The target was heat stress transcription factor A-4a from Raphanus sativus.

Target sequence: MVHEYPKGLCSFYSDIYEVVDDPSLDSIISWSKSNKGFVIWNPQELIEKRIVSRFFCRELSQFISDVELFGFRRVKGSKHMKFTNANFVRGQPDLLKKMQSETSFARFKKRRRAARAKAQVEERLQRLQI

Starting minibinder sequence: MSEIEEKINEKVKEFIEKMKNGEDPMETLENILQSDDLGDPSDAIEFLTKLLKKLDKLEKEDEEFSEDIKFIKKFVKVLLRKYKIRQALEQ

A model of the two together, with the target as the first chain:
Amino acid sequence: MVHEYPKGLCSFYSDIYEVVDDPSLDSIISWSKSNKGFVIWNPQELIEKRIVSRFFCRELSQFISDVELFGFRRVKGSKHMKFTNANFVRGQPDLLKKMQSETSFARFKKRRRAARAKAQVEERLQRLQI
Amino acid sequence: MSEIEEKINEKVKEFIEKMKNGEDPMETLENILQSDDLGDPSDAIEFLTKLLKKLDKLEKEDEEFSEDIKFIKKFVKVLLRKYKIRQALEQ
């Protein structure tokens, strides 16, 4: 699967899903107990086994920054690094397209709606000037 | 101007137009970067670099959407990092 990879590097979601879903990596990184997120159990091994470099990151802090940029929320108070998103679900890889869309597009959609509503109000006020 | 340079400029224009029309910026970037027109990592790097310059300018000119543009720039910077690392590894 992983080796017919598209040339574009917008594949973060399939890559992180594959890594989390790989049972050979479970001592390092795995699904959370809720199956709606993942846990990094061993950050040092994540670096040493070159899992971080698969995401074109040189250090853990850069990888964590990417994880959060791409829509994961870090769980507060967890002993280990735990990350969640409602559309990152074990056994439901079809939700990854929705996760990507909500991360990149939902922010735009909200602001576009506000701008459109403001423009409609301003257009209506201009018509009343007469 | 070379044929590839003209194609890169057209792709930058395409992204800006689609962004302004409210299309998904990550999906737009993916489609552009997967096109046969930008098969070489150096072409993708040039595209992303020129796109960042255009986004820098638009961010200053468009106060209403400057926060959206800042967010898009973060994705473009991540992609640029990834392509530069891939290019270095292919040496």
């Amino acid at each position: 699967m992983v080796h017919e990879y598209p040339k574009g590097l917008c594949s973060f979601y399939s890559d992180i899903y594959e890594v989390v879903d790989d049972p050979s990596l479970d001592s390092i990184i795995s699904w959370s107990k809720s199956n709606k997120g993942f846990v990094i159990w061993n950050p040092q091994e994540l670096i040493e086994k070159r899992i971080v470099s698969r995401f074109f990151c040189r250090e853990l802090s850069q990888f964590i920054s990417d994880v959060e940029l791409f829509g994961f929320r870090r769980v507060k108070g967890s002993k280990h690094m735990k990350f969640t998103n409602a559309n990152f679900v074990r056994g439901q890889p079809d939700l990854l397209k929705k996760m990507q869309s909500e991360t990149s597009f939902a922010r735009f959609k909200k602001r576009r709606r506000a701008a459109r509503a403001k423009a409609q109000v301003e257009e209506r006020l201009q018509r009343l000037q007469i | 101007m070379s044929e590839i340079e003209e194609k890169i400029n057209e792709k930058v224009k395409e992204f800006i137009e689609k962004m302004k029309n409210g299309e998904d910026p990550m999906e737009t970037l993916e489609n552009i970067l997967q096109s046969d027109d930008l098969g070489d990592p150096s072409d993708a790097i040039e595209f992303l670099t020129k796109l960042l310059k255009k986004l820098d300018k638009l961010e200053k000119e468009d106060e209403e959407f400057s926060e959206d543009i800042k967010f898009i720039k973060k994705f473009v910077k991540v992609l640029l990092r990834k392509y530069k690392i891939r290019q270095a590894l292919e040496q």

All structures and binding effects described here were computed, not measured.

The first variant changed binder Gly22 to Pro and Leu89 to Val, and the predicted result was no appreciable difference. Loop position 22 only grazed the target, near its Phe105, with either residue, and position 89 made no lasting contact. The starting design remained the incumbent.

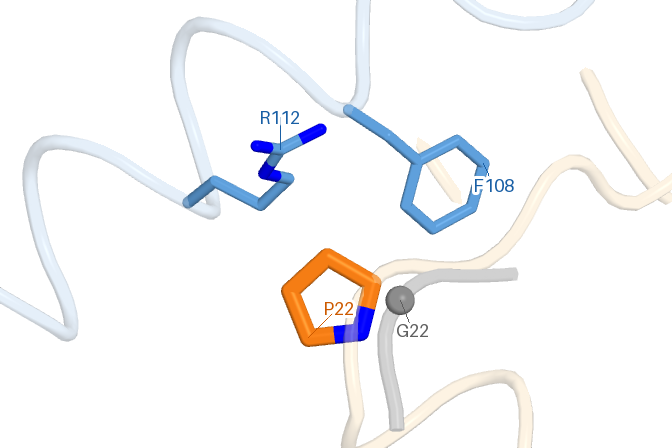
Binder Gly22 to Pro near target Phe108 and Arg112, with the old residue gray, the new one orange and target residues blue. Throughout, dashed lines are the polar contacts of just the one model drawn; the description keeps to bonds found in a majority of the models.

In terms of predicted binding, changing binder Phe71 to Glu, Ile72 to Met and Arg81 to Gln was a step backward. Positions 71 and 72, in helix 4, lost their packing against target Leu69, Thr103 and Phe108. Gln81 hydrogen-bonded to target Gln62 but lacked the arginine's salt bridge to Asp66 and its bond to the Phe56 backbone. Both nonpolar and charged losses may have contributed.

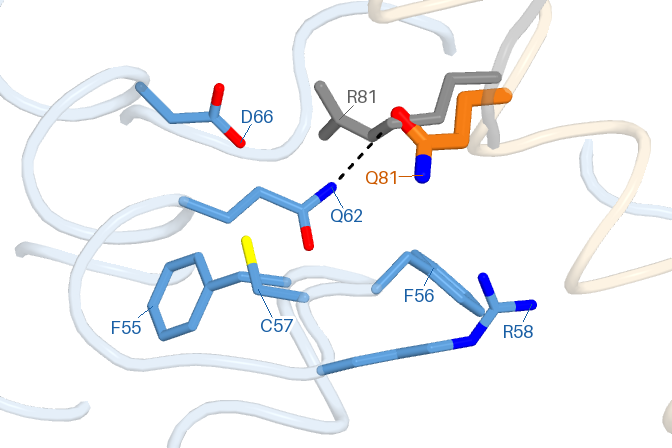
Binder Arg81 to Gln beside target Phe56, Gln62 and Asp66.

With Ala44 to Leu and Lys82 to Arg present, the binder's hold was predicted to tighten. Leu44 reached target Lys7, where alanine had made no lasting contact. Arg82 still lay against target Phe56 and added a hydrogen bond to Ser11 and a salt bridge to Asp15, plausibly because its guanidinium group can engage several partners. Both mutations were carried forward, their separate effects unresolved.

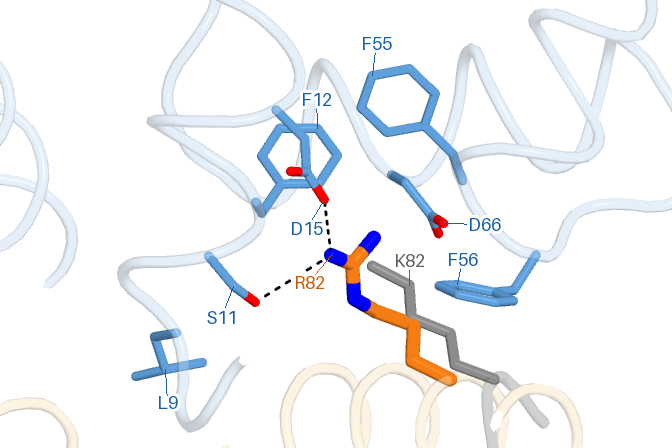
Binder Lys82 to Arg with target Ser11, Asp15 and Phe56.

In the modelled complex, the variant with binder Phe65 to Ile and Glu90 to Gln bound about as favorably as the incumbent and was not adopted. Packing from position 65 against target Arg111 dwindled, and position 90 lost a glancing contact with target Tyr5. Neither interaction appeared to carry much weight.

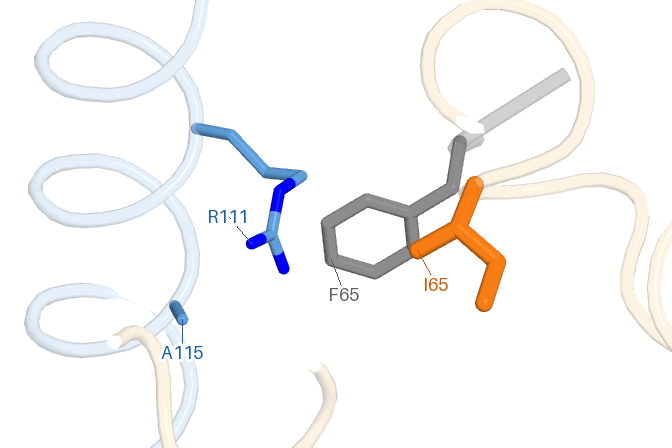
Binder Phe65 to Ile near target Arg111 and Ala115.

Changing binder Leu33 to Val, Lys74 to Ile and Phe75 to Tyr was judged a heavy loss for predicted binding. The shorter Val33 drew back from target Gly8, while Ile74 kept the contact with target Leu69. Phe75 had nestled among target Leu9, Leu69 and Phe70, and tyrosine lost the last of these. Its hydroxyl may have suited this hydrophobic patch poorly.

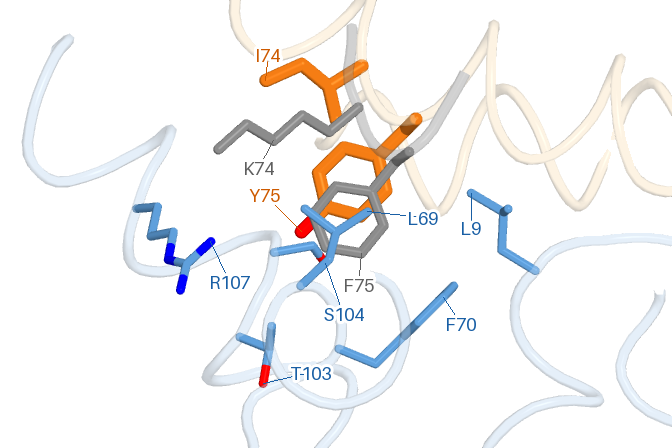
Binder Phe75 to Tyr and Lys74 to Ile with target Leu9, Leu69 and Phe70.

Computed binding was far weaker after changing binder Glu30 to Phe, Gly39 to Arg and Val78 to Asp. Phenylalanine could not replace the hydrogen bonds from Glu30 to the backbone of target Leu9 and Cys10. Val78 had rested against target Asp66 and Phe70, whereas Asp78 put a probably repulsive negative charge beside that aspartate. Position 39 lost its faint contact with target Lys7.

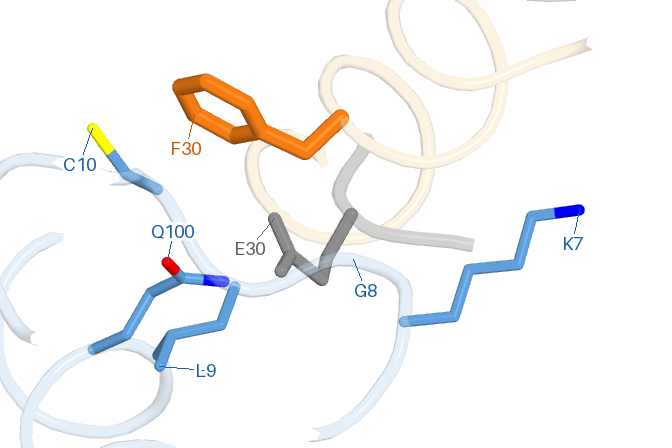
Binder Glu30 to Phe beside target Gly8, Leu9 and Cys10.

For binder Leu33 to Asn, Glu64 to Trp and Val78 to Ile, the prediction was worse binding. Trp64 reached target Lys118, and Ile78 added target Leu9 to the valine's contacts. However, Asn33 no longer packed against target Gly8, and binder Glu30 and Gln34 each lost a bond to the target backbone. This loosening along helix 2 may have outweighed the gains.

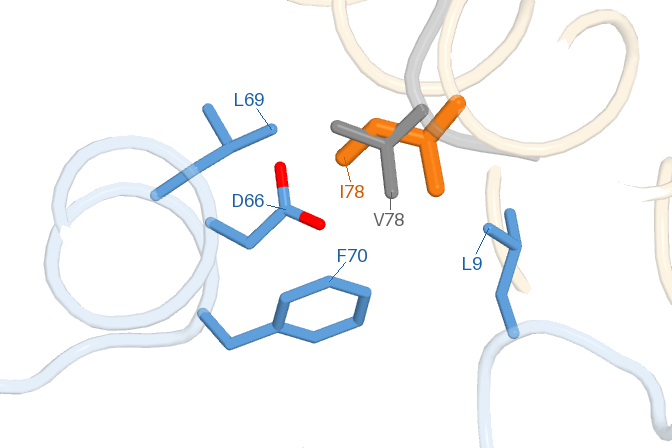
Binder Val78 to Ile among target Leu9, Asp66, Leu69 and Phe70.

In terms of modelled binding, changing binder Glu30 to Lys, Tyr83 to Lys and Leu89 to Met was a large step backward. Lys30 forfeited the glutamate's bonds to the target backbone and brought a like charge near target Lys97. Lys83 retained none of the tyrosine's packing or hydrogen bonding with target Tyr5, Lys7 and Gly8. Closer contact between Met89 and target Phe56 evidently did not compensate.

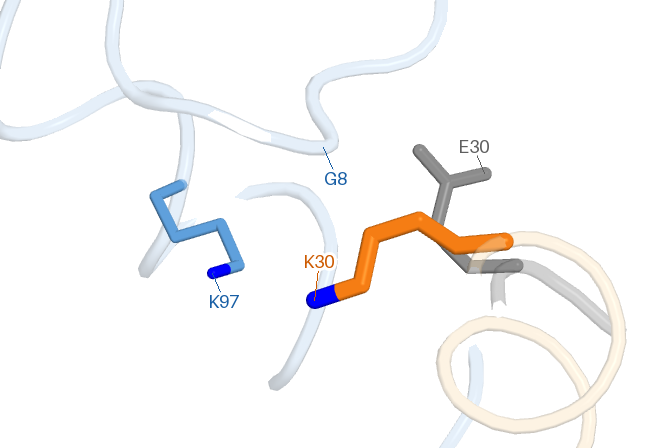
Binder Glu30 to Lys near target Gly8 and Lys97, with the old binder overlaid on the new pose.

With Gly22 to Gln, Leu79 to Asn and Arg86 to Tyr in place, the binder's grip was expected to loosen. Position 22 exchanged a backbone hydrogen bond to target Arg112 for packing. Tyr86 kept target Tyr5 and Phe56 as partners but lost Pro6. Leu79 had covered target Gly8 and Leu9, whereas Asn79 scarcely reached the latter, suggesting that a polar amide fitted this site poorly.

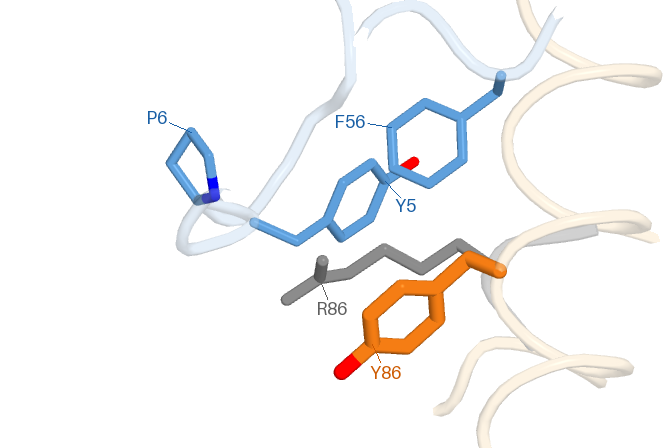
Binder Arg86 to Tyr with target Tyr5, Pro6 and Phe56.

In the computed complex, the variant with binder Pro25 to Glu, Leu38 to Lys and Asp68 to Leu bound far less favorably than the incumbent. Leu68 still met target Phe108 but could not form the aspartate's salt bridge to Arg111. Position 25 moved from target Phe108 to Phe105, and position 38 lost a marginal contact with target Lys7. The binder also shifted as a whole, which made the cause hard to localize.

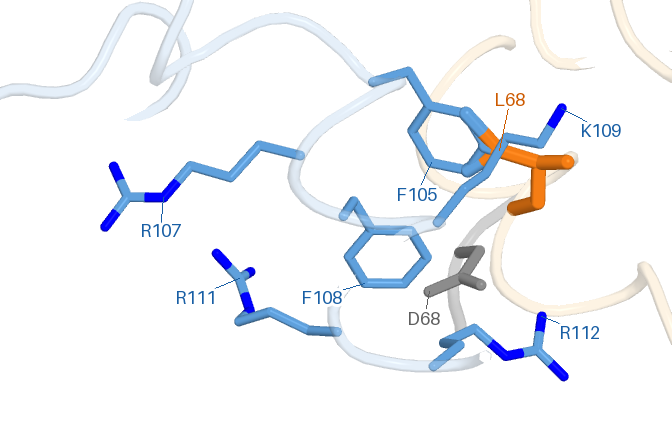
Binder Asp68 to Leu near target Phe108 and Arg111.

Changing binder Met26 to Leu, Leu79 to Ala and Arg86 to Tyr was judged a win for predicted binding. Leu26 added target Cys10 to the existing contacts with Leu9 and Ser104, and the small Ala79 still met target Leu9. Tyr86 lay along target Glu4, Tyr5 and Pro6, giving up Phe56, while binder Tyr83 gained a bond to the target's Pro6 backbone. Since Tyr86 had also appeared in a weaker variant, the accompanying mutations apparently mattered, perhaps through keeping position 79 nonpolar. All three entered the incumbent.

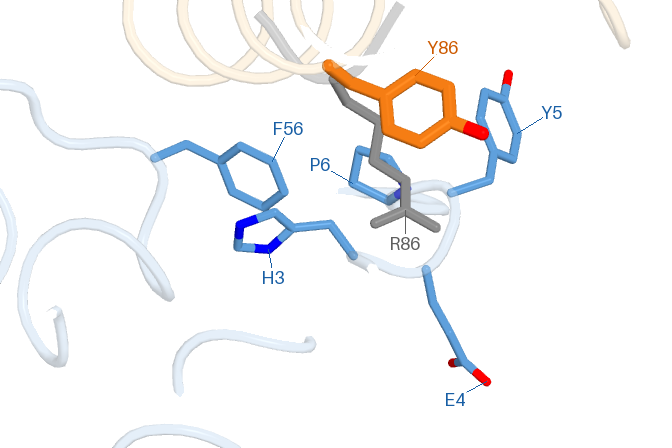
Binder Arg86 to Tyr with target Glu4, Tyr5, Pro6 and Phe56.

Predicted binding was about the same after changing binder Lys20 to Leu and Gln34 to Glu. Unlike the lysine, Leu20 packed against target Val121 and Arg124, but Glu34 lost the glutamine's packing and hydrogen bond at target Lys7. The effects may have cancelled or both been small, and the incumbent stood.

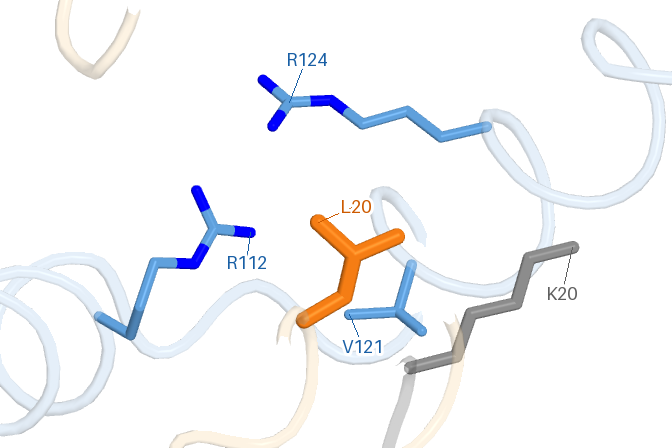
Binder Lys20 to Leu near target Arg112, Val121 and Arg124.

For binder Glu23 to Phe, Lys74 to Arg and Arg82 to Glu, the computed verdict was worse binding. Phe23 found no stable partner, and Arg74 added a hydrogen bond to target Ser65. The charge reversal at position 82 removed bonds to target Ser11 and the Leu9 backbone, along with most contact with Phe56, making it a likely contributor.

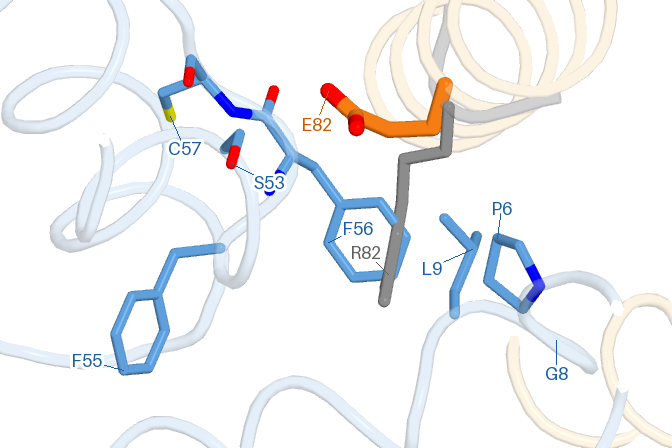
Binder Arg82 to Glu near target Pro6, Leu9 and Phe56.

In terms of predicted binding, changing binder Lys20 to Leu, Gly39 to Ser and Phe65 to Glu was an improvement over the incumbent. Leu20 again met target Val121 and Arg124, and the Ser39 backbone bonded to target Tyr5, which glycine had only brushed. Glu65 replaced packing against target Arg112 with salt bridges to Arg116 and Arg124, complementing that basic surface. Binder Lys13 and Ile16 also gained contacts near the target's C terminus. No mutation could be credited alone, and all three were retained.

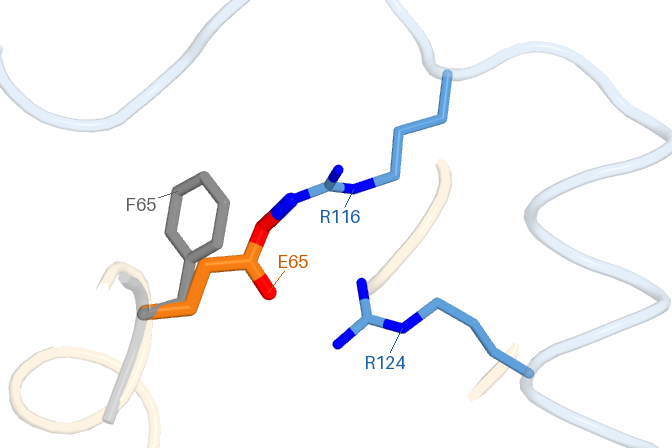
Binder Phe65 to Glu with target Arg116 and Arg124, the old binder overlaid on the new pose.

With Leu33 to Tyr, Glu65 to Asp and Tyr86 to Gln present, the binder's hold was predicted to slacken. The shorter Asp65 paired with target Arg111 instead of Arg116 and Arg124, and Gln86 kept only target Pro6 from the tyrosine's partners. Tyr33 bonded to the target backbone at Pro6 and Lys7 but lost Leu9. Its bulk may have disturbed nearby binder Glu30, whose bonds to the target backbone disappeared.

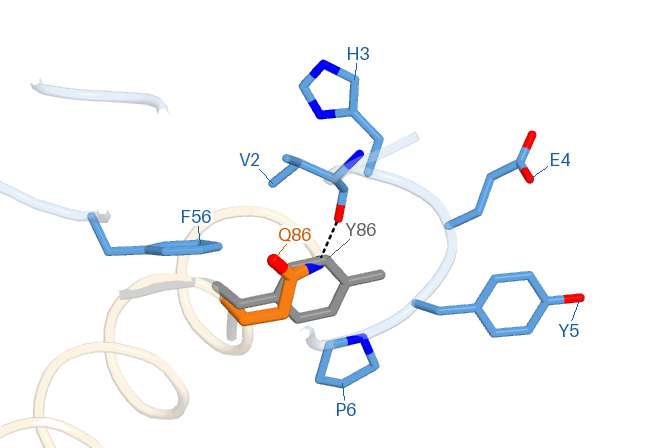
Binder Tyr86 to Gln with target Glu4, Tyr5, Pro6 and Phe56.

In the modelled complex, the variant with binder Asp40 to Glu, Leu58 to Val and Phe71 to Leu bound about as well as the incumbent, which was kept. Position 40 stayed peripheral, and Val58 lost target Leu128. Leu71 met target Phe105 in place of Leu69, Thr103, Ser104 and Arg107. New contacts elsewhere, with target Phe108, Lys109 and Arg112, may have offset the losses.

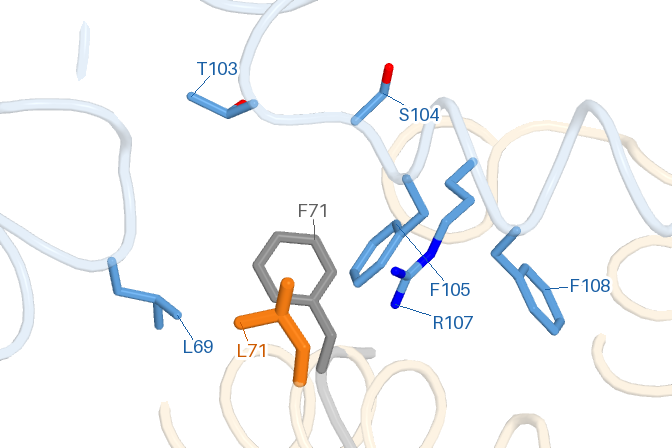
Binder Phe71 to Leu near target Leu69, Thr103, Phe105 and Arg107.

Changing binder Glu30 to Asn and Gln34 to Glu was judged roughly neutral for predicted binding, and neither mutation was adopted. Glu34 again lost the bond to target Lys7. Asn30 preserved both bonds to the backbone of target Leu9 and Cys10, unlike the earlier phenylalanine and lysine, suggesting that hydrogen bonding mattered more here than negative charge.

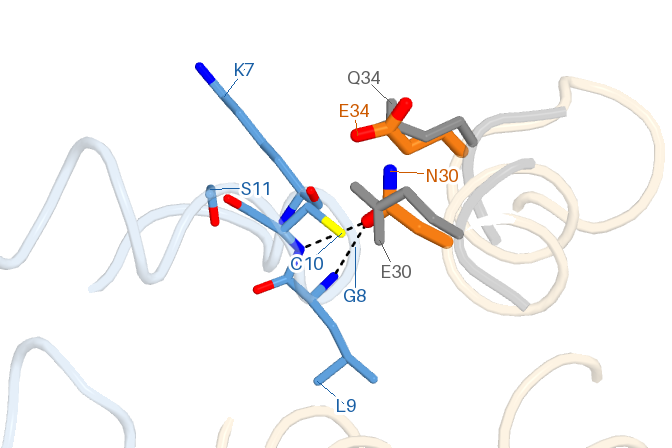
Binder Glu30 to Asn and Gln34 to Glu along target Lys7 through Ser11.

The best design therefore combined Lys20 to Leu, Met26 to Leu, Gly39 to Ser, Ala44 to Leu, Phe65 to Glu, Leu79 to Ala, Lys82 to Arg and Arg86 to Tyr. It was predicted to bind far better than the starting design, with a confidently modelled interface.

Final sequence: MSEIEEKINEKVKEFIEKMLNGEDPLETLENILQSDDLSDPSDLIEFLTKLLKKLDKLEKEDEEESEDIKFIKKFVKVALRRYKIYQALEQ

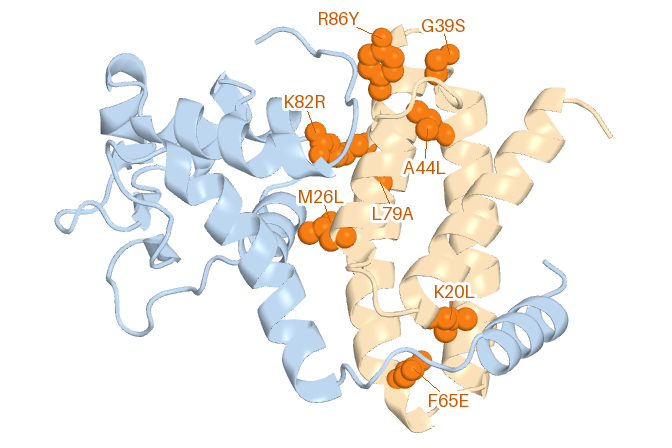
The final complex, with the target pale blue, the binder pale orange and side chains that differ from the start as orange spheres.

Overall, the predictions favored engaging three regions of the target, although preferences at single positions were inferred from grouped mutations. Along the target's N-terminal segment, they favored a hydrogen-bond acceptor (Glu or Asn) at binder position 30, leucines at 26, 33 and 44, arginine at 82 and tyrosines at 83 and 86. At the hydrophobic patch of target Leu9, Leu69 and Phe70, they favored binder Phe75 and nonpolar residues at 78 and 79, with binder Arg81 pairing with nearby target Asp66. Along the arginine-rich C-terminal region, they favored binder Glu65 and Asp68 for salt bridges and Leu20 for packing. The changes to avoid in the binder, on this evidence, were added polarity at 75 or 79, an acid at 78 or 82, Phe or Lys at 30, replacement of Leu33 or Tyr83, and loss of the charge at 68 or 81.